The target is RNA 2',3'-cyclic phosphodiesterase from Caldisphaera.

Target sequence: MRSFIAVDINNEEILSKIEVFKEQLENFKVKLKLVETENLHITLRFLGEIDDSYVNIIKDSILGQIKYNSFIIKLEGLGAFPSINKARVVWIGITQGFEHLKQIKNMIDQLLIKSGFKLEKEDFTPHLTIARVKSYPTGELKEFLQNYLNYEIGLQNINSIKLKKSTLTRQGPIYEDIAEVKLI

Starting minibinder sequence: SMTREEAEPEVKGFRIAVRDLEIDGGREGRRLKESLEDFVKRAKDLEELERELDRLEERVAKVEERVR

All structures and binding outcomes here were predicted by computer rather than measured.

## Mutant 1: E37N

E37N replaced Glu37 in the binder's second helix. The starting design, the first baseline, could not be placed reliably on the target, so this residue had no assignable contacts. The change was predicted to be affinity-neutral and was not kept. The mutant's placement was equally uncertain, leaving nothing to interpret.

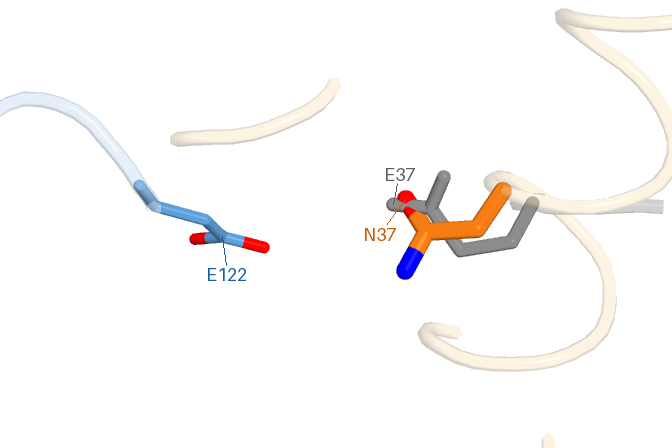
E37N is shown with target Glu122, with the old side chain gray, the new one orange and the target blue. The close-ups each come from a single predicted structure, whose polar contacts are dashed; a bond that most other predictions lack is treated as absent in the text.

## Mutant 2: E65Y

E65Y put an aromatic ring in place of binder Glu65 in helix 3, whose partners were also unknown. In the model, the mutant seemed to bind about as strongly as the baseline. No definite binding arrangement emerged, and the glutamate stayed.

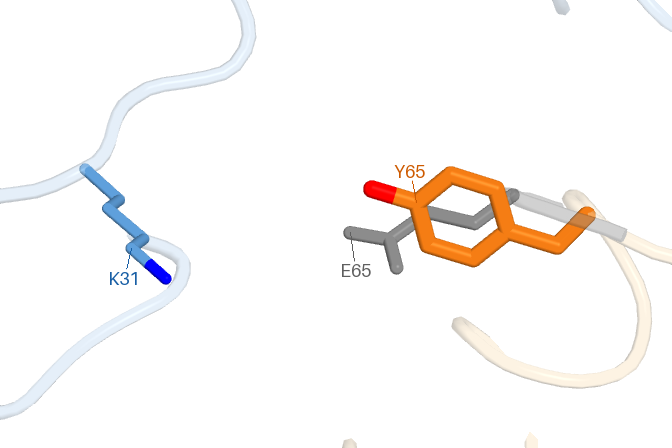
E65Y is shown with target Lys31.

## Mutant 3: L21P

L21P changed binder Leu21 in helix 1, again without known contacts. It was expected to weaken the complex and was dropped. There was still no reliable interface to inspect, but proline lacks a backbone amide hydrogen and may have disturbed the helix.

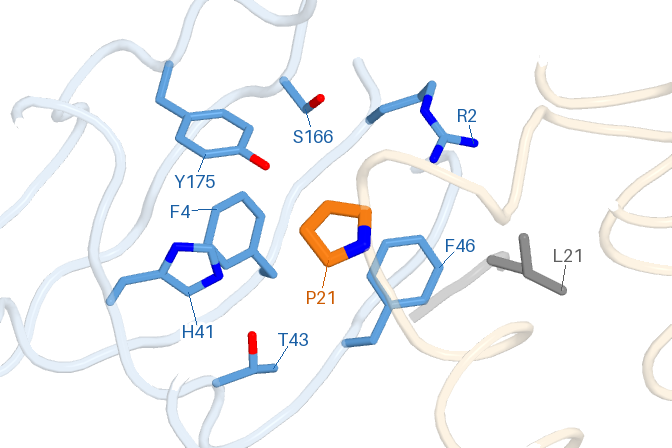
L21P is shown with the old binder overlaid on the new pose, alongside target Arg2, Phe4, Phe46 and Tyr175.

## Mutant 4: E10L

E10L exchanged binder Glu10, in helix 1 and without assigned partners, for a hydrophobic residue. With this change, predicted binding strengthened, and the mutant became the baseline. The binder now took up a definite position, with Leu10 against target Pro82. That nonpolar ring probably suited leucine better than a carboxylate.

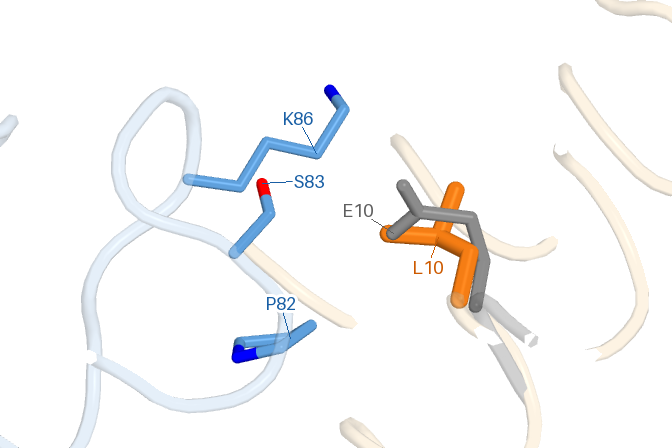
E10L is shown with target Pro82, Ser83 and Lys86.

## Mutant 5: E64I

E64I replaced binder Glu64 in helix 3, which lay against target Arg132 and Lys134, formed salt bridges with both and made a backbone hydrogen bond to Lys134. The change was predicted to enhance affinity and was carried forward.

Ile64 nestled among target Arg88, Arg132, Val133 and Lys134. Elsewhere, binder Ala17 met target Pro82, and binder Asp20 reached target Thr129 and paired with Arg132. Arginine and lysine have long hydrocarbon stems, and packing against them may have outweighed the lost salt bridges.

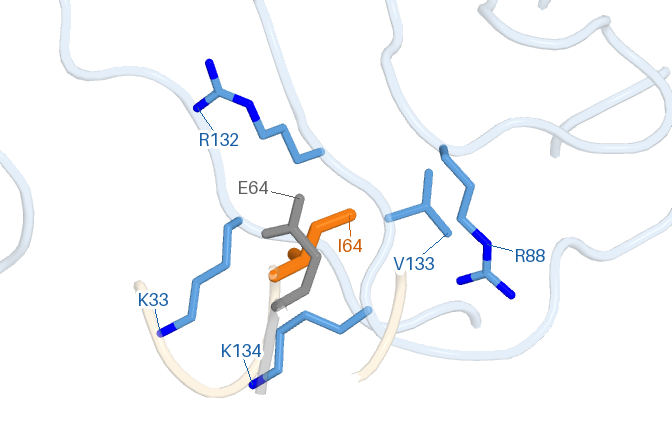
E64I is shown with target Arg88, Arg132, Val133 and Lys134.

## Mutant 6: R19Y/I64W

R19Y/I64W gave the binder two more aromatic residues. Arg19 in helix 1 had touched target Phe46 and formed salt bridges with Glu120 and Glu122, while Ile64 occupied the site just described. The mutant appeared to bind less strongly than the baseline in the prediction and was discarded.

Tyr19 touched only target Glu122, and Trp64 met target Val89 and Arg132. Binder Asp20 lost its newly acquired contacts, and binder Glu22 gained a backbone hydrogen bond to target Arg2 but approached the like-charged Glu120. Lost charge pairs or excess bulk could have been responsible, as neither change was tried alone.

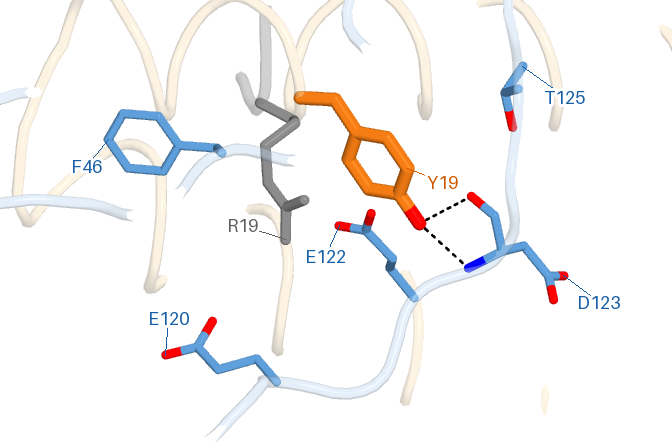
R19Y is shown with target Phe46, Glu120 and Glu122.

## Mutant 7: D20S

D20S shortened binder Asp20 in helix 1. The aspartate had rested on target Val89 and Thr129, hydrogen-bonded to His127 and Thr129, and formed a salt bridge with Arg132. The change was expected to weaken the complex greatly and was not kept.

Ser20 made only a backbone hydrogen bond to target Arg132, and binder Leu10, Phe14 and Glu57 lost contacts with target Lys86. Serine apparently offered too little in exchange for the aspartate's network, allowing the binder to shift.

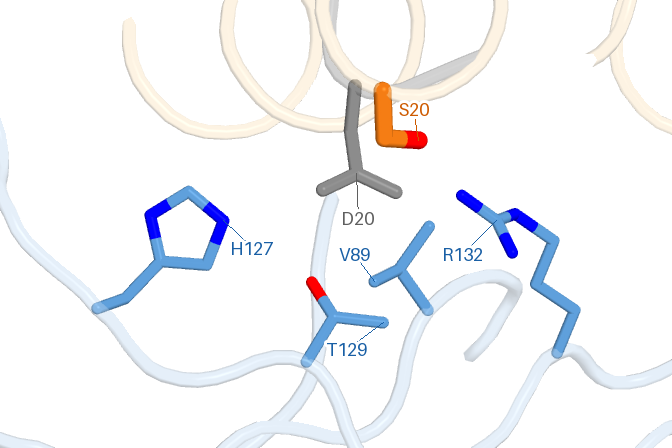
D20S is shown with target Val89, His127, Thr129 and Arg132.

## Mutant 8: A61W

A61W enlarged binder Ala61 in helix 3, which had only grazed target Arg88 and Lys134. When it was applied, modelled binding weakened sharply, so the baseline stood.

Trp61 pressed against both residues and target Ser135. In helix 1, binder Leu10 regained target Pro82, but binder Phe14, Ala17 and Asp20 each lost packing. The large ring may have wedged part of that helix away from the target.

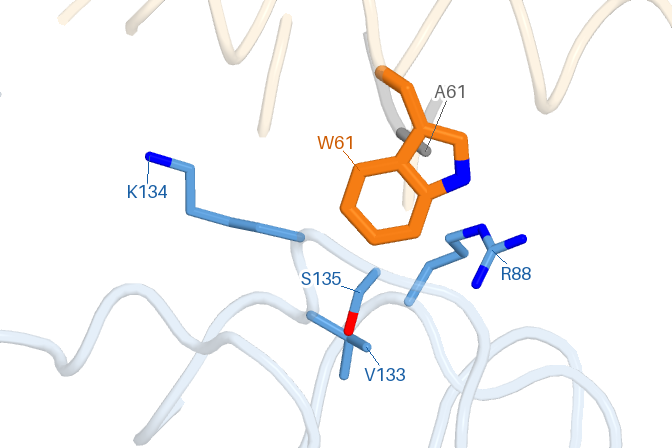
A61W is shown with target Arg88, Lys134 and Ser135.

## Mutant 9: G25F

G25F added a side chain at binder Gly25 in helix 1, which had made no lasting target contact. The prediction classed it as strongly affinity-enhancing, and it entered the baseline.

Phe25 settled on target Leu168, as did binder Val67. Binder Asp24 and Val67 gained backbone hydrogen bonds to target Arg2 and Lys134, respectively, although Ile64 left target Arg88. Covering the nonpolar leucine likely helped, and replacing a flexible glycine may also have steadied the helix.

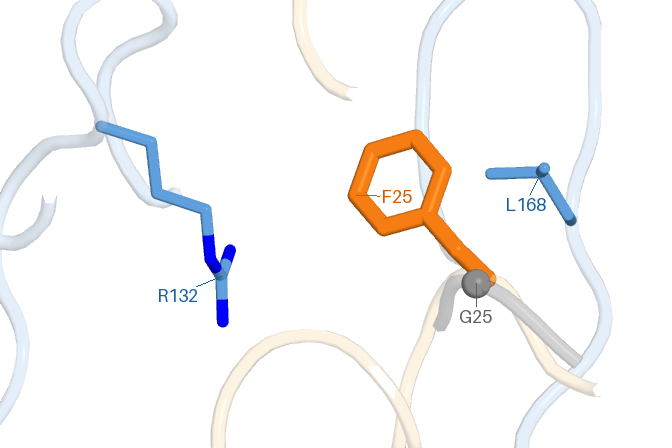
G25F is shown with target Arg132 and Leu168.

## Mutant 10: E57D/E65R

E57D/E65R altered two glutamates in binder helix 3. Glu57 had packed and formed salt bridges with target Lys86 and Arg88, while Glu65 leaned on target Lys134. The modelled mutant seemed to bind more strongly than the baseline, and both changes were retained.

Asp57 kept just the salt bridge to target Arg88, and binder Ala17 lost target Pro82. Arg65 still lay against target Lys134 and added a hydrogen bond to its backbone. That bond may have contributed, but the effects of the two changes could not be separated.

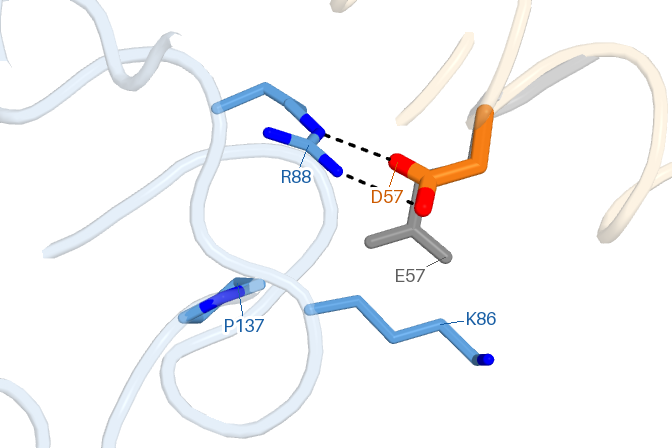
E57D is shown with target Lys86, Arg88 and Pro137.

## Mutant 11: V60D

V60D introduced a charge at binder Val60 in helix 3, which rested against target Arg88. A much weaker complex was expected, and valine was kept.

Asp60 still touched Arg88 but formed no salt bridge. Binder Asp57 and Glu58 gained contacts with target Arg88 and Tyr136, respectively, while Ile64 lost target Val133. Partly burying an unpaired carboxylate probably cost more than those gains returned.

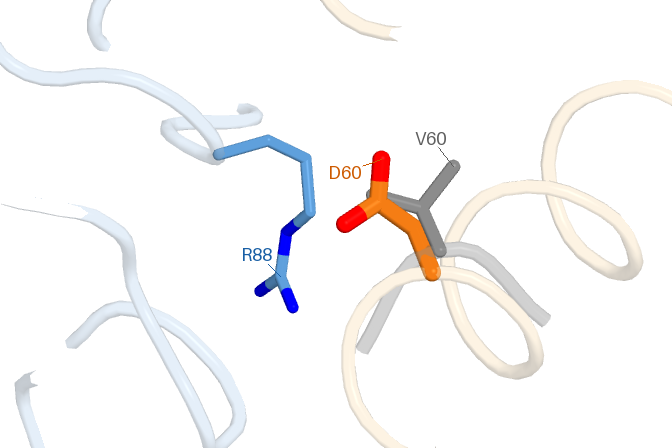
V60D is shown with target Arg88.

## Mutant 12: D54G

D54G removed the side chain of binder Asp54 in helix 3, a salt-bridge partner of target Lys86. With this change, predicted binding persisted about as before, and the baseline stood. Gly54 made no stable target contact, suggesting that the bridge was worth little, as is common for ion pairs exposed to water.

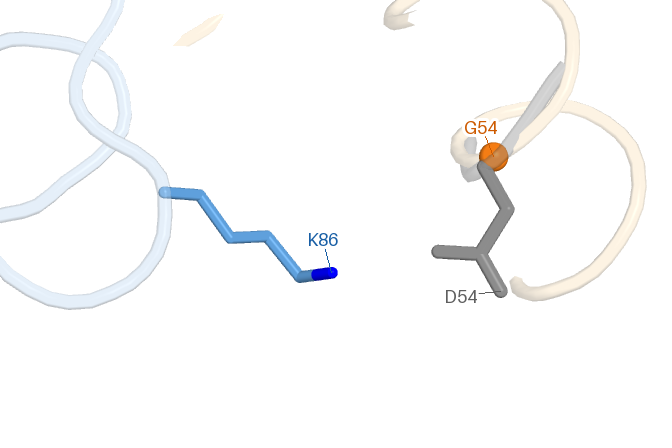
D54G is shown with target Lys86.

## Mutant 13: R19D

R19D reversed the charge of binder Arg19, which by now only brushed target Glu120 and Glu122. It was computed to be roughly affinity-neutral and was not adopted. Asp19 sat near the like charge of target Glu122, but binder Arg30 and Lys33 formed salt bridges with target Glu120, perhaps offsetting the repulsion.

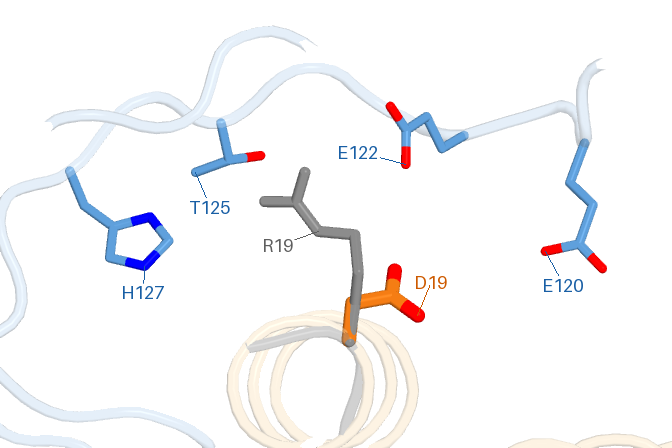
R19D is shown with target Glu120 and Glu122.

## Mutant 14: D54G/R68L

D54G/R68L again removed the partner of target Lys86 and also replaced the binder's terminal Arg68. That residue's backbone had hydrogen-bonded to target Lys134 and to the backbone of Arg170, despite the two arginines' like charges. The mutant appeared to bind less strongly than the baseline in the model and was set aside.

Gly54 again had no steady partner. Leu68 touched target Lys33 and kept the Lys134 bond but lost Arg170, while binder Val67 lost contacts with target Lys33, Lys134 and Gly172. Because D54G alone had been about neutral, R68L was the likelier cause, perhaps by unseating the tail.

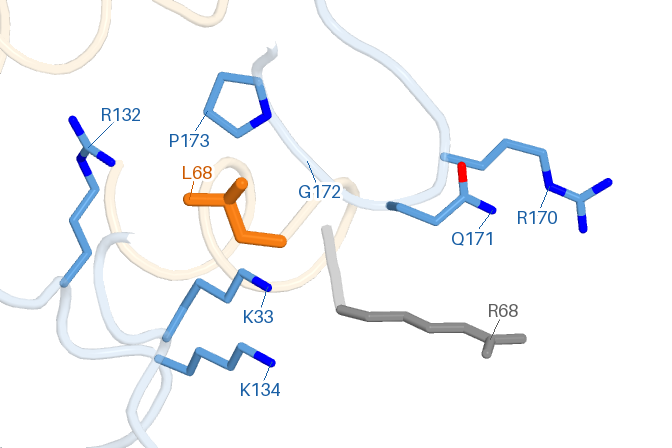
R68L is shown with target Lys33, Lys134, Arg170 and Gly172.

## Mutant 15: D20T

D20T returned to binder Asp20, still engaged with target Val89, His127, Thr129 and Arg132. The change was expected to leave the complex about as strong, and aspartate stayed.

Thr20 gave up the aspartate's network but hydrogen-bonded to target Arg132 through both backbone and side chain, and binder Leu21 packed against that arginine. These additions may explain why threonine was tolerated where serine had not been, although the baseline had also changed in between.

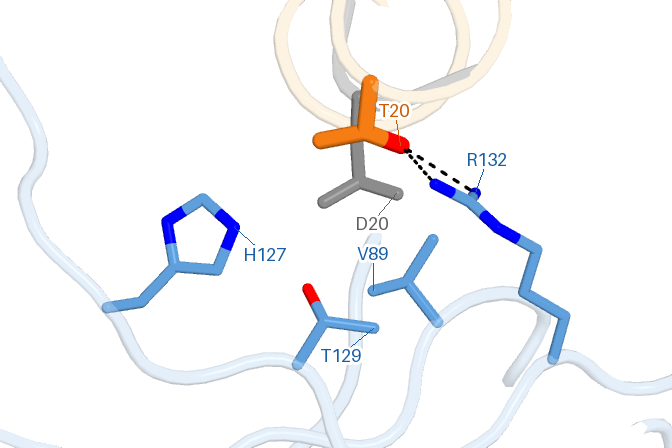
D20T is shown with target Val89, His127, Thr129 and Arg132.

## The final design

The best design was mutant 10, carrying E10L/G25F/E57D/E64I/E65R. It had a confidently modelled interface and was predicted to bind far better than the start.

Final sequence: SMTREEAEPLVKGFRIAVRDLEIDFGREGRRLKESLEDFVKRAKDLEELERELDRLDERVAKVIRRVR

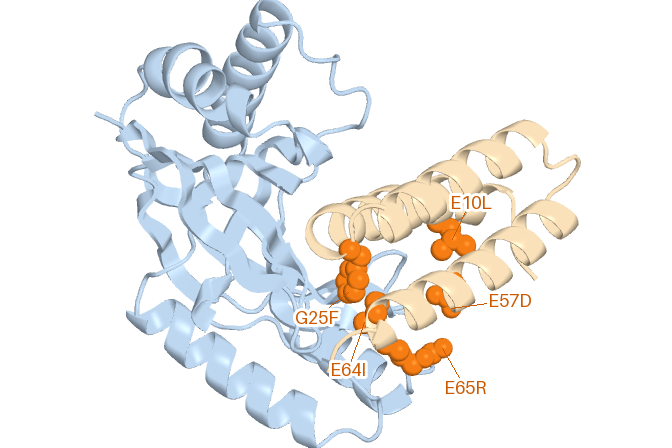
The final complex is shown with the target pale blue, the binder pale orange and the side chains that differ from the start as orange spheres.

The predictions favor nonpolar binder side chains at four sites: Leu10 by the target loop bearing Pro82 and Lys86, Phe25 on target Leu168, Val60 on target Arg88, and Ile64 along target Arg132 to Lys134. Binder position 20 suits aspartate, or threonine with its alternative hydrogen bonds, and Asp57 and Arg65 are favored as a pair. The binder's tail appears best left as Val67 and Arg68, with their backbone hydrogen bonds. Binder Ile23, against target Phe4, Thr43 and Phe46, and binder Asp24, bonded to target Arg132 and Tyr175, also carry the modelled interface, though neither was varied.

The charges at binder positions 19 and 54 seem to matter little in the final design. The predictions disfavor serine at 20, proline at 21, aspartate at 60, tryptophan at 61, the Tyr19 and Trp64 combination, and probably leucine at 68. Even beside this target's basic residues, they often favor well-sized hydrophobic packing over an opposite charge.